User: What surface of the YhcG N-terminal domain-containing protein does this minibinder cover?
Target: MNNILSQQPYDTLIATIASTYDQGRLRAVQAVNVQLLETYWQIGQHIVEFEQGGSSKADYGKSLIKQLSTDLTLRFGKGFSRSNLIRIRQFYLLYPKGATLSHFFSWSHVVELLKIDDPLERGFYEQQCTRDRWTVRELRRQKDSALFLRLAASTDKEGILRLLELTLQEAEE
Starting binder: MTYEEFVAENKRMAGDIAEFVIETEGKQPLKAFDMLRDFYNFVLEGKKSDNPEILSLAEKLESLILPFAVEQAGR

Co-folded model of the target and the binder:
């Protein structure tokens, strides 16, 4: 015979502990992601400012990333491949002022978003990914399924005319 | 580009899209969306401006356009 009061308080304790532990683990992962993204943004800022502050913009373009990749890899190890430095630089350029990304995003999410050339498409996937908490794998799958193209096909008359009215009102200020 | 030129071009692009949507009775949503994408890209050029009035307007216009695109996807 089960003692319902004895089982119920203990089951509640287990659920409370599990929730506390899961929330702590999630916050720890998010804190690491936030710090890494902030660090990469600042590295991108340093790269771009060096390129712009030099004697000639042409002098740096071809070789700077390659040389940085070699030197930083020797000093710090993995994470400074040429492709990753290109993405780090791009991240700074496309997300100025430390644009706030969800604490949910890892660097892998950002890399997938940066592969999208069209700013509206990139913004769409960013917001959908935040809303639905997509993993990197799910973000890739949704990009491959051309979700954005289906959005374009579904744009309705009333919605777009209301948007345009609002934009015209704002520009008149 | 001056603030007045930025405003005028935004009004022109928005007006062109509205006219297209009205003339086609909303039956060409892919083309209308392409025009909206071009408009959004122009708004983003304003966010690169050193002119704070252009930057401020561009940020406001961006905040209207992007949530609309997300809401359309949810339908």
């Amino acid at each position: 015979m089960n003692n319902i009061l004895s089982q119920q308080p203990y089951d509640t304790l287990i659920a409370t502990i599990a929730s506390t532990y899961d929330q702590g683990r999630l916050r720890a992962v998010q804190a690491v992601n936030v710090q890494l993204l902030e660090t990469y943004w600042q590295i991108g800022q340093h790269i771009v400012e060096f390129e712009q502050g030099g004697s000639s913009k042409a002098d740096y373009g071809k070789s700077l990333i390659k040389q940085l990749s070699t030197d930083l890899t020797l000093r710090f190890g993995k994470g400074f491949s040429r492709s990753n430095l290109i993405r780090i630089r791009q991240f700074y350029l496309l997300y100025p002022k430390g644009a706030t990304l969800s604490h949910f995003f890892s660097w892998s999410h950002v890399v997938e978003l940066l592969k999208i050339d069209d700013p509206l498409e990139r913004g769409f996937y960013e917001q959908q990914c935040t809303r639905d908490r997509w993993t990197v794998r799910e973000l890739r799958r949704q990009k491959d399924s051309a979700l954005f193209l289906r959005l374009a096909a579904s744009t309705d008359k009333e919605g777009i005319l209301r948007l345009l009215e609002l934009t015209l009102q704002e520009a008149e200020e | 580009m001056t603030y007045e030129e930025f405003v005028a071009e935004n009004k022109r692009m928005a007006g062109d899209i509205a006219e297209f949507v009205i003339e086609t009775e909303g039956k060409q949503p892919l083309k209308a969306f392409d025009m909206l994408r071009d408009f959004y890209n122009f708004v983003l050029e304003g966010k690169k401006s050193d002119n704070p009035e252009i930057l401020s307007l561009a940020e406001k216009l961006e905040s209207l356009i992007l949530p609309f695109a997300v809401e359309q996807a949810g339908r």

Model: Its three helices cover a largely hydrophobic, helical surface, including target Leu120, Phe124, Phe148 and the stretch from Ile160 to Leu168. All structures and outcomes here are computed, not measured, and real binding may differ.

User: After Leu57→Asn + Lys60→Asp + Phe68→Tyr, how well should the binder bind?

Model: Probably less well, and its placement becomes uncertain. Binder Leu57 and Lys60 lie against target Glu170, which Asp60 might repel. Tyr68 adds a hydroxyl near the target's greasy Ile160 and Leu163.

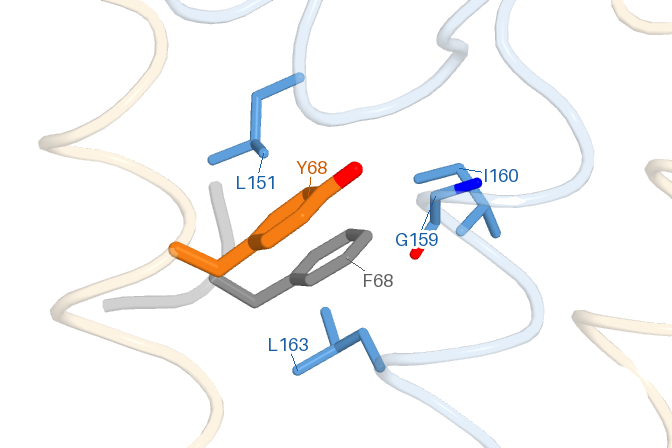
Phe68→Tyr near target Ile160 and Leu163, with the old side chain gray, the new orange and the target blue. The close-ups each come from a single predicted structure, whose polar contacts are dashed; the description keeps to bonds found in a majority of the models.

User: Is Val7→Trp + Ala14→Phe + Tyr40→Trp predicted to improve on the baseline?

Model: No, it is a step backward, with no reliable pose. The original residues meet target Ala171, Leu168 and Pro119, respectively, and larger rings may not fit there.

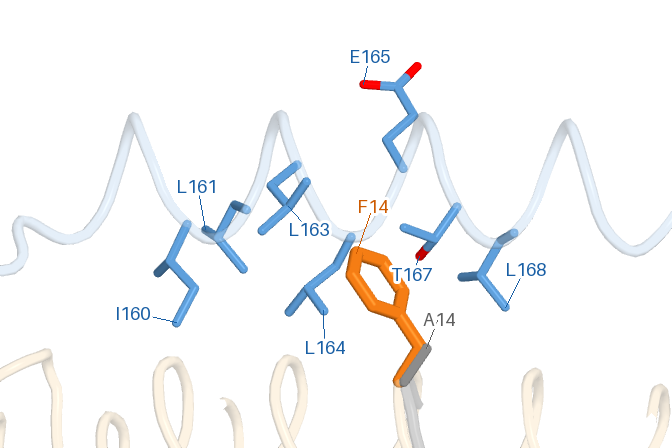
Ala14→Phe overlaid on the earlier pose, near target Leu164 and Leu168.

User: True or false: Phe33→Leu + Val70→Leu + Gln72→Phe would boost affinity.

Model: False; predicted affinity falls and the pose is unresolved. Binder Phe33 nestles among target Leu120, Phe148 and Ala152, a space leucine may underfill. The other mutations enlarge side chains near target Gln127 and Leu151.

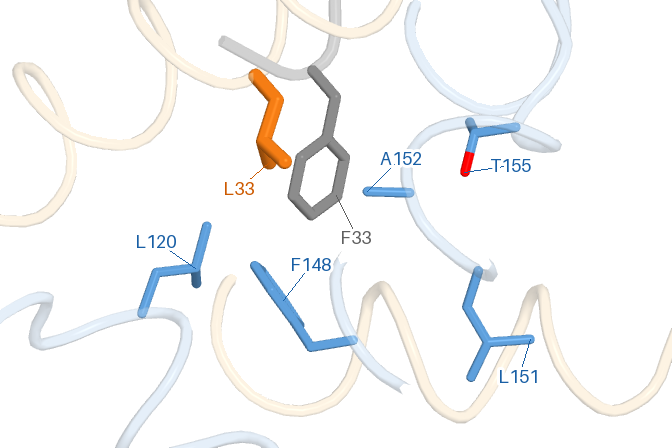
Phe33→Leu near target Leu120, Phe148 and Ala152.

User: Is Leu36→Gly + Leu57→Ile + Phe68→Tyr predicted to bind more strongly?

Model: No, it appears weaker and finds no settled position. Glycine removes the side chain that covers target Leu163 and may loosen the binder's second helix. Tyr68 alters another contact with that leucine.

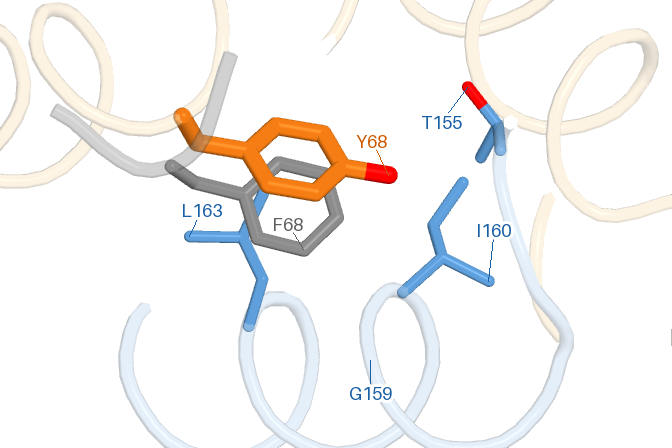
Phe68→Tyr overlaid on the earlier pose, near target Ile160 and Leu163.

User: Which way does Ile17→Leu + Leu57→His + Ala73→Pro shift affinity?

Model: Likely downward, with no dependable pose. Binder Ile17 touches target Leu164, Leu57 touches Ala171, and Ala73 touches Phe124 and Leu151. Proline may distort the end of the third helix, though its effect is not isolated.

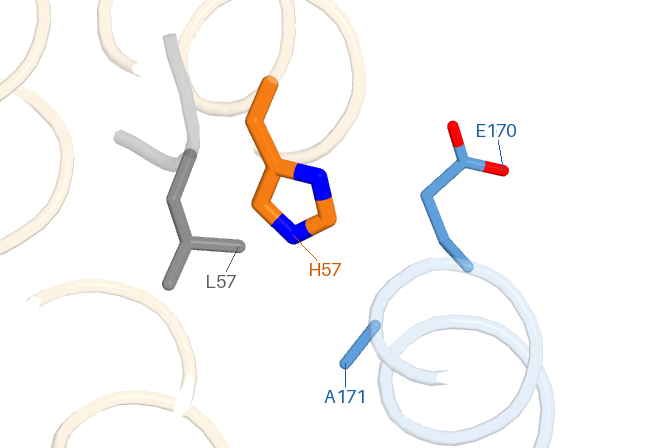
Leu57→His near target Glu170 and Ala171.

User: How well should it bind after Ile17→Tyr + Leu36→Lys + Glu59→Met?

Model: Probably less well; the arrangement is uncertain. A bulky ring and a charge replace hydrophobic partners of target Leu164 and Leu163, and burying lysine is usually costly. Binder Glu59 has no consistent contact to lose.

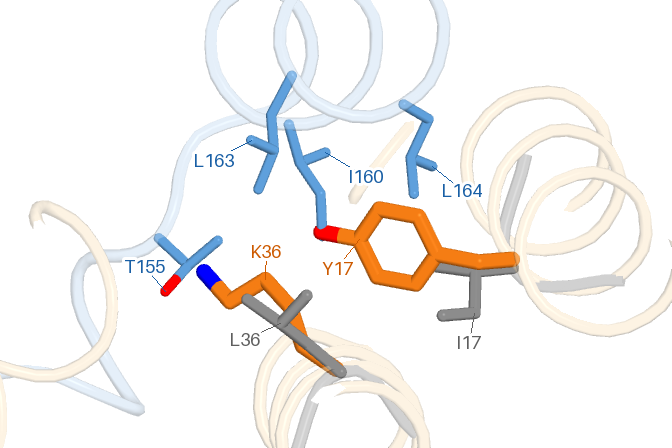
Ile17→Tyr + Leu36→Lys overlaid on the earlier pose, near target Leu163 and Leu164.

User: Would Gly26→Trp + Pro29→Leu + Ile65→Trp improve on the baseline?

Model: No, it is a predicted setback, without a clear pose. Binder Pro29 rests on target Ala153 and Thr155, while Gly26 and Ile65 only graze the target. The added bulk may crowd the interface.

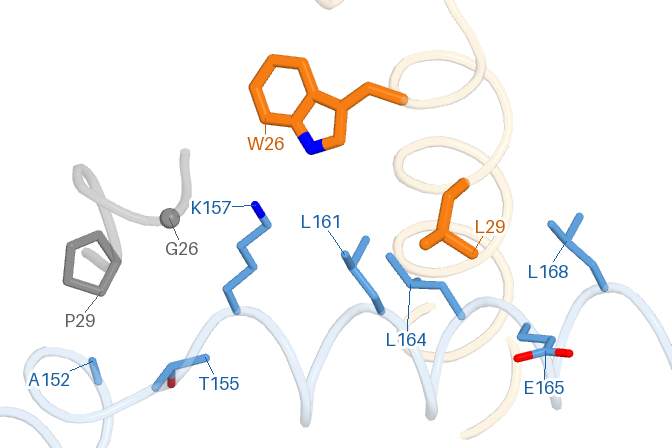
Pro29→Leu + Gly26→Trp overlaid on the earlier pose, near target Ala152, Thr155 and Lys157.

User: True or false: Val21→Tyr + Arg37→Lys + Gln72→Leu would raise affinity.

Model: False; expected affinity drops and the placement is doubtful. Binder Val21 fits against target Lys157, Ile160 and Leu161, where tyrosine may be too large. Lys37 preserves the positive charge near target Asp118.

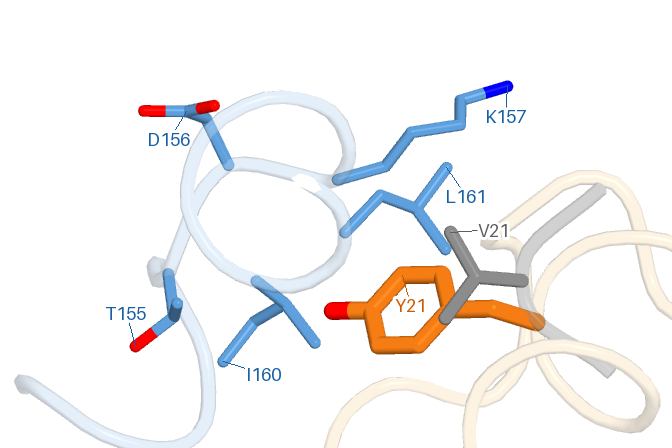
Val21→Tyr near target Lys157, Ile160 and Leu161.

User: Is Leu57→Val + Leu66→Phe + Arg75→Ala predicted to bind more tightly?

Model: No, it appears weaker, with no trustworthy pose. Ala75 cannot keep arginine's salt bridge to target Asp156, and Phe66 puts a ring where leucine lies close against target Gly123 and Gln127.

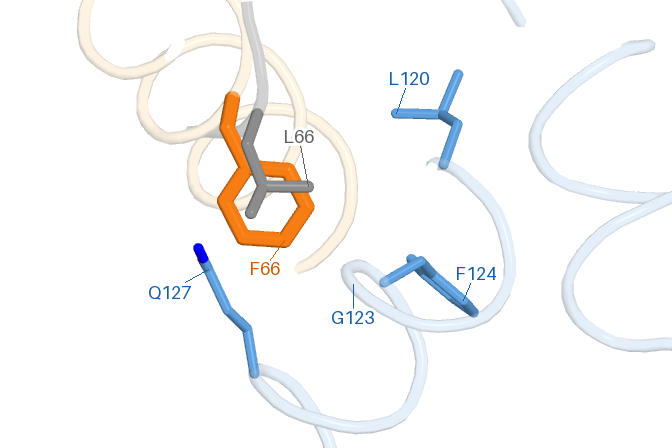
Leu66→Phe overlaid on the earlier pose, near target Gly123 and Gln127.

User: Predict how Tyr3→Ile + Phe33→Tyr + Leu44→Asn shifts affinity.

Model: It likely drops, and the pose is unsettled. Tyr33 may bury a hydroxyl among target Leu120, Phe148 and Ala152. The other mutations change a faint contact with target Glu173 and the packing on Pro119.

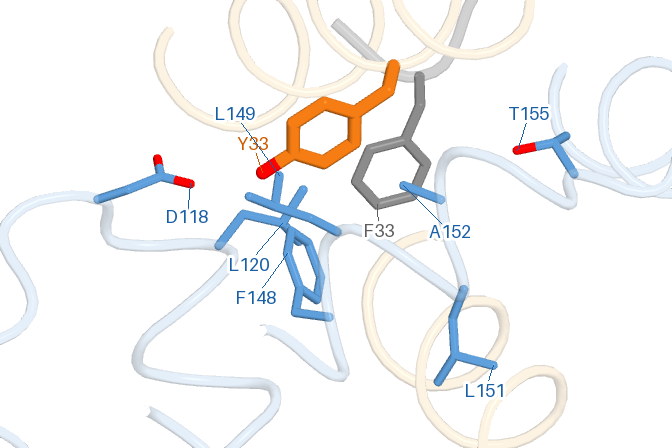
Phe33→Tyr near target Leu120, Phe148 and Ala152.

User: After Ala14→Val + Leu64→Ala + Ala69→Leu, how well should it bind?

Model: Probably far better, so this becomes the baseline. Binder Val14 reaches target Leu164 as well as Leu168. Leu69 settles against target Leu120, Phe124 and Leu151, which alanine only brushes. Ala64 gives up packing on target Leu166 and Thr167, while neighboring binder Ile65 closes in on Leu163 and Thr167. Better filling of hydrophobic gaps plausibly explains the gain, but no single mutation can take the credit.

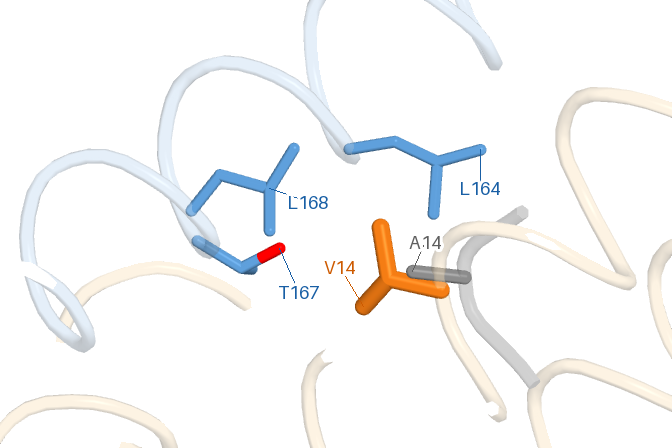
Ala14→Val near target Leu164 and Leu168.

User: Is Arg37→Glu + Ile65→Lys + Val70→Ile a predicted improvement on that baseline?

Model: No, it is a large step backward, with no reliable placement. Glu37 replaces a salt bridge to target Asp118 with likely repulsion, and Lys65 brings charge toward target Leu163. Ile70 enlarges a residue already nestled against target Phe124 and Gln127.

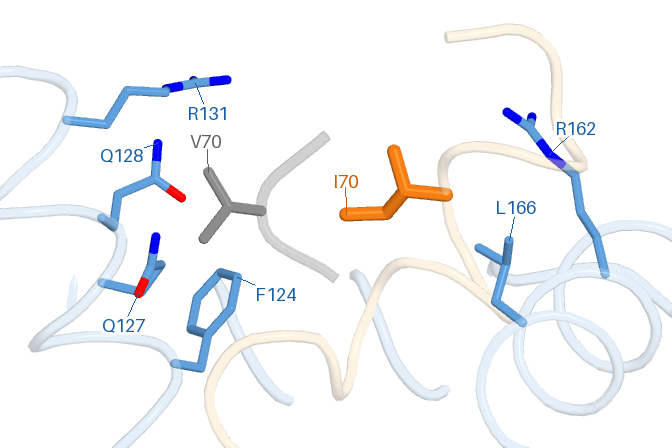
Val70→Ile overlaid on the earlier pose, near target Phe124, Gln127, Gln128 and Arg131.

User: True or false: Val21→Ile + Pro29→Phe + Leu44→Met would boost affinity.

Model: False; predicted affinity falls sharply and no clear pose emerges. The original residues touch target Ile160, Ala153 and Pro119, respectively. All stay hydrophobic, so shape may be the problem, perhaps the large ring replacing proline.

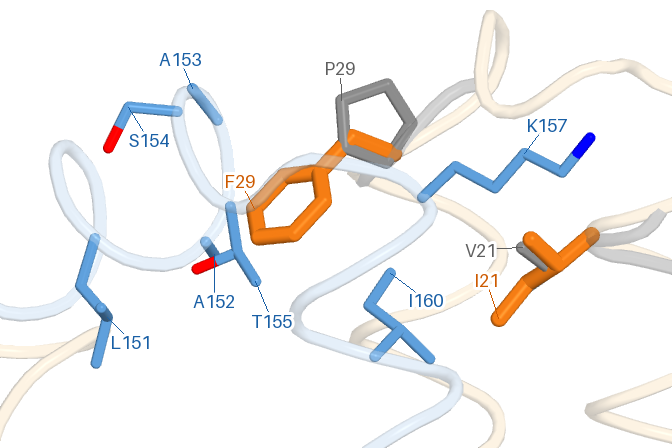
Val21→Ile + Pro29→Phe overlaid on the earlier pose, near target Ala153, Lys157 and Ile160.

User: Is Leu66→Asn + Glu71→Gln + Ala73→Phe predicted to bind more strongly?

Model: No, it appears much weaker, with an unresolved pose. Asn66 offers less hydrophobic cover for target Gly123, and Phe73 may crowd target Phe124 and Leu151. Binder Glu71 only skims target Arg131.

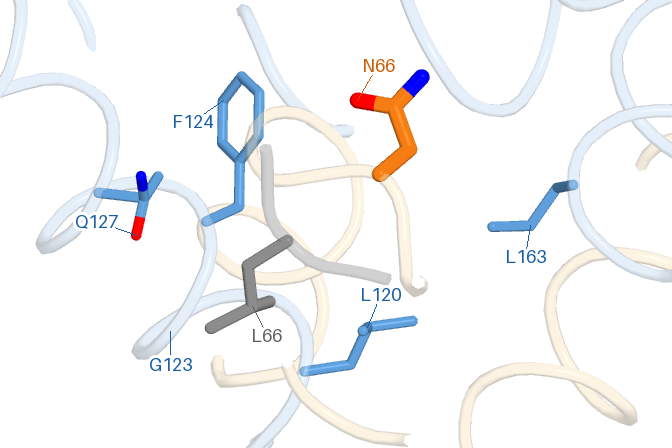
Leu66→Asn overlaid on the earlier pose, near target Gly123 and Gln127.

User: In which direction does Asn10→Ser + Pro67→Gly + Gln72→Glu shift affinity?

Model: Likely upward, and this design becomes the baseline. Binder Glu72 forms a salt bridge with target Arg162, where glutamine makes only glancing contacts nearby. Gly67 loses proline's contact with target Gln127, and position 10 stays clear of the target. The new charge pair may drive the gain, though it is not tested alone.

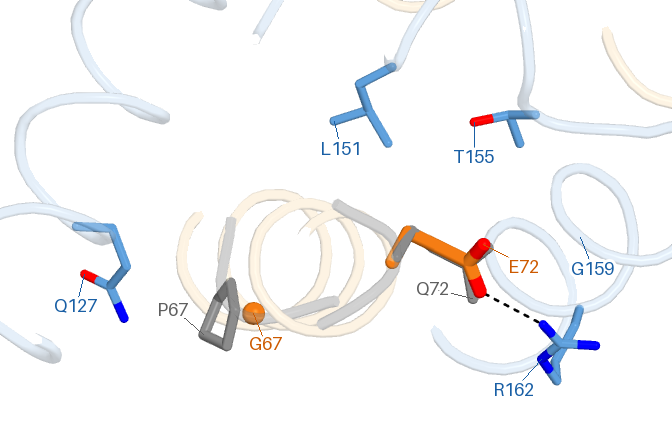
Gln72→Glu + Pro67→Gly near target Arg162 and Gln127.

User: How well should it bind after Val7→Ile + Ile17→Met + Ile54→Val?

Model: Probably about as well, so the baseline stays. Binder Met17 covers target Leu164 just as isoleucine does, Ile7 merely grazes target Ala171, and position 54 remains off the interface.

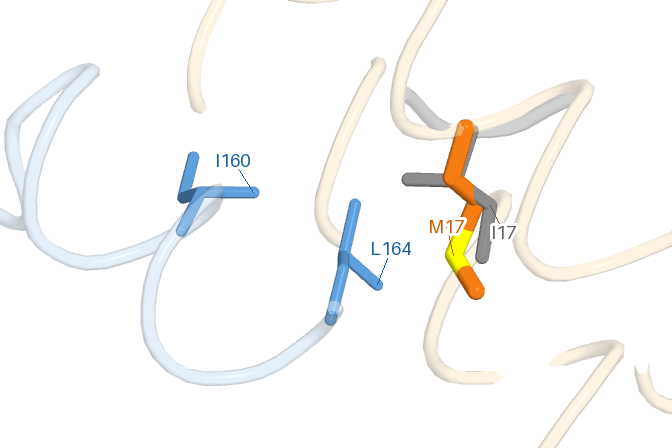
Ile17→Met near target Ile160 and Leu164.

User: Would Gly26→Gln + Arg37→Lys + Leu44→Asp improve on the baseline?

Model: No, it is predicted to be roughly equal and is not kept. Binder Gln26 gains a hydrogen bond to target Glu158. Lys37 loses the salt bridge to target Asp118 but reaches Phe148, and Asp44 loosens the contact with target Pro119. The first helix also loses some packing, so gains and losses may cancel.

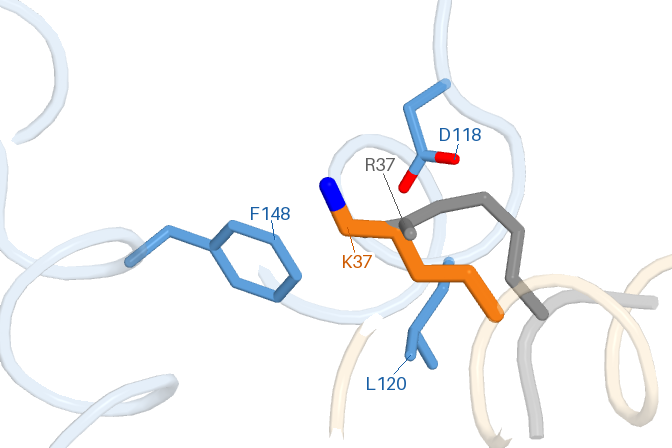
Arg37→Lys near target Asp118, Leu120 and Phe148.

User: Which design is best overall, and what does this target want?

Model: The best carries Ala14→Val + Leu64→Ala + Ala69→Leu and Asn10→Ser + Pro67→Gly + Gln72→Glu. It is predicted to bind far better than the start, with a confidently modelled interface.
Final binder: MTYEEFVAESKRMVGDIAEFVIETEGKQPLKAFDMLRDFYNFVLEGKKSDNPEILSLAEKLESAILGFLVEEAGR

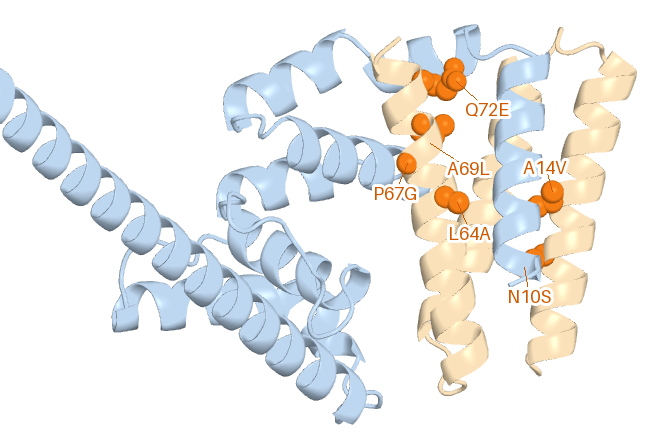
The final complex, with the target pale blue, the binder pale orange and side chains that differ from the start as orange spheres.

The predictions favor closely fitted hydrophobic side chains. Binder Val14, Ile17 or Met17, and Val21 line the target helix bearing Ile160, Leu164 and Leu168. Binder Phe33 meets target Phe148 and Ala152, Leu36 and Phe68 cover target Leu163, and Leu69 fills the patch at target Leu120, Phe124 and Leu151, with binder Leu66, Val70 and a small Ala73 alongside.

Among charges, they favor glutamate at binder position 72, facing target Arg162, and a positive residue at 37, near target Asp118, although that salt bridge appears dispensable.

They disfavor designs with large rings at binder positions 14, 21, 29 or 73, lysine at 36 or 65, or a replacement for Phe33. Because the mutations come in groups, these preferences remain inferences.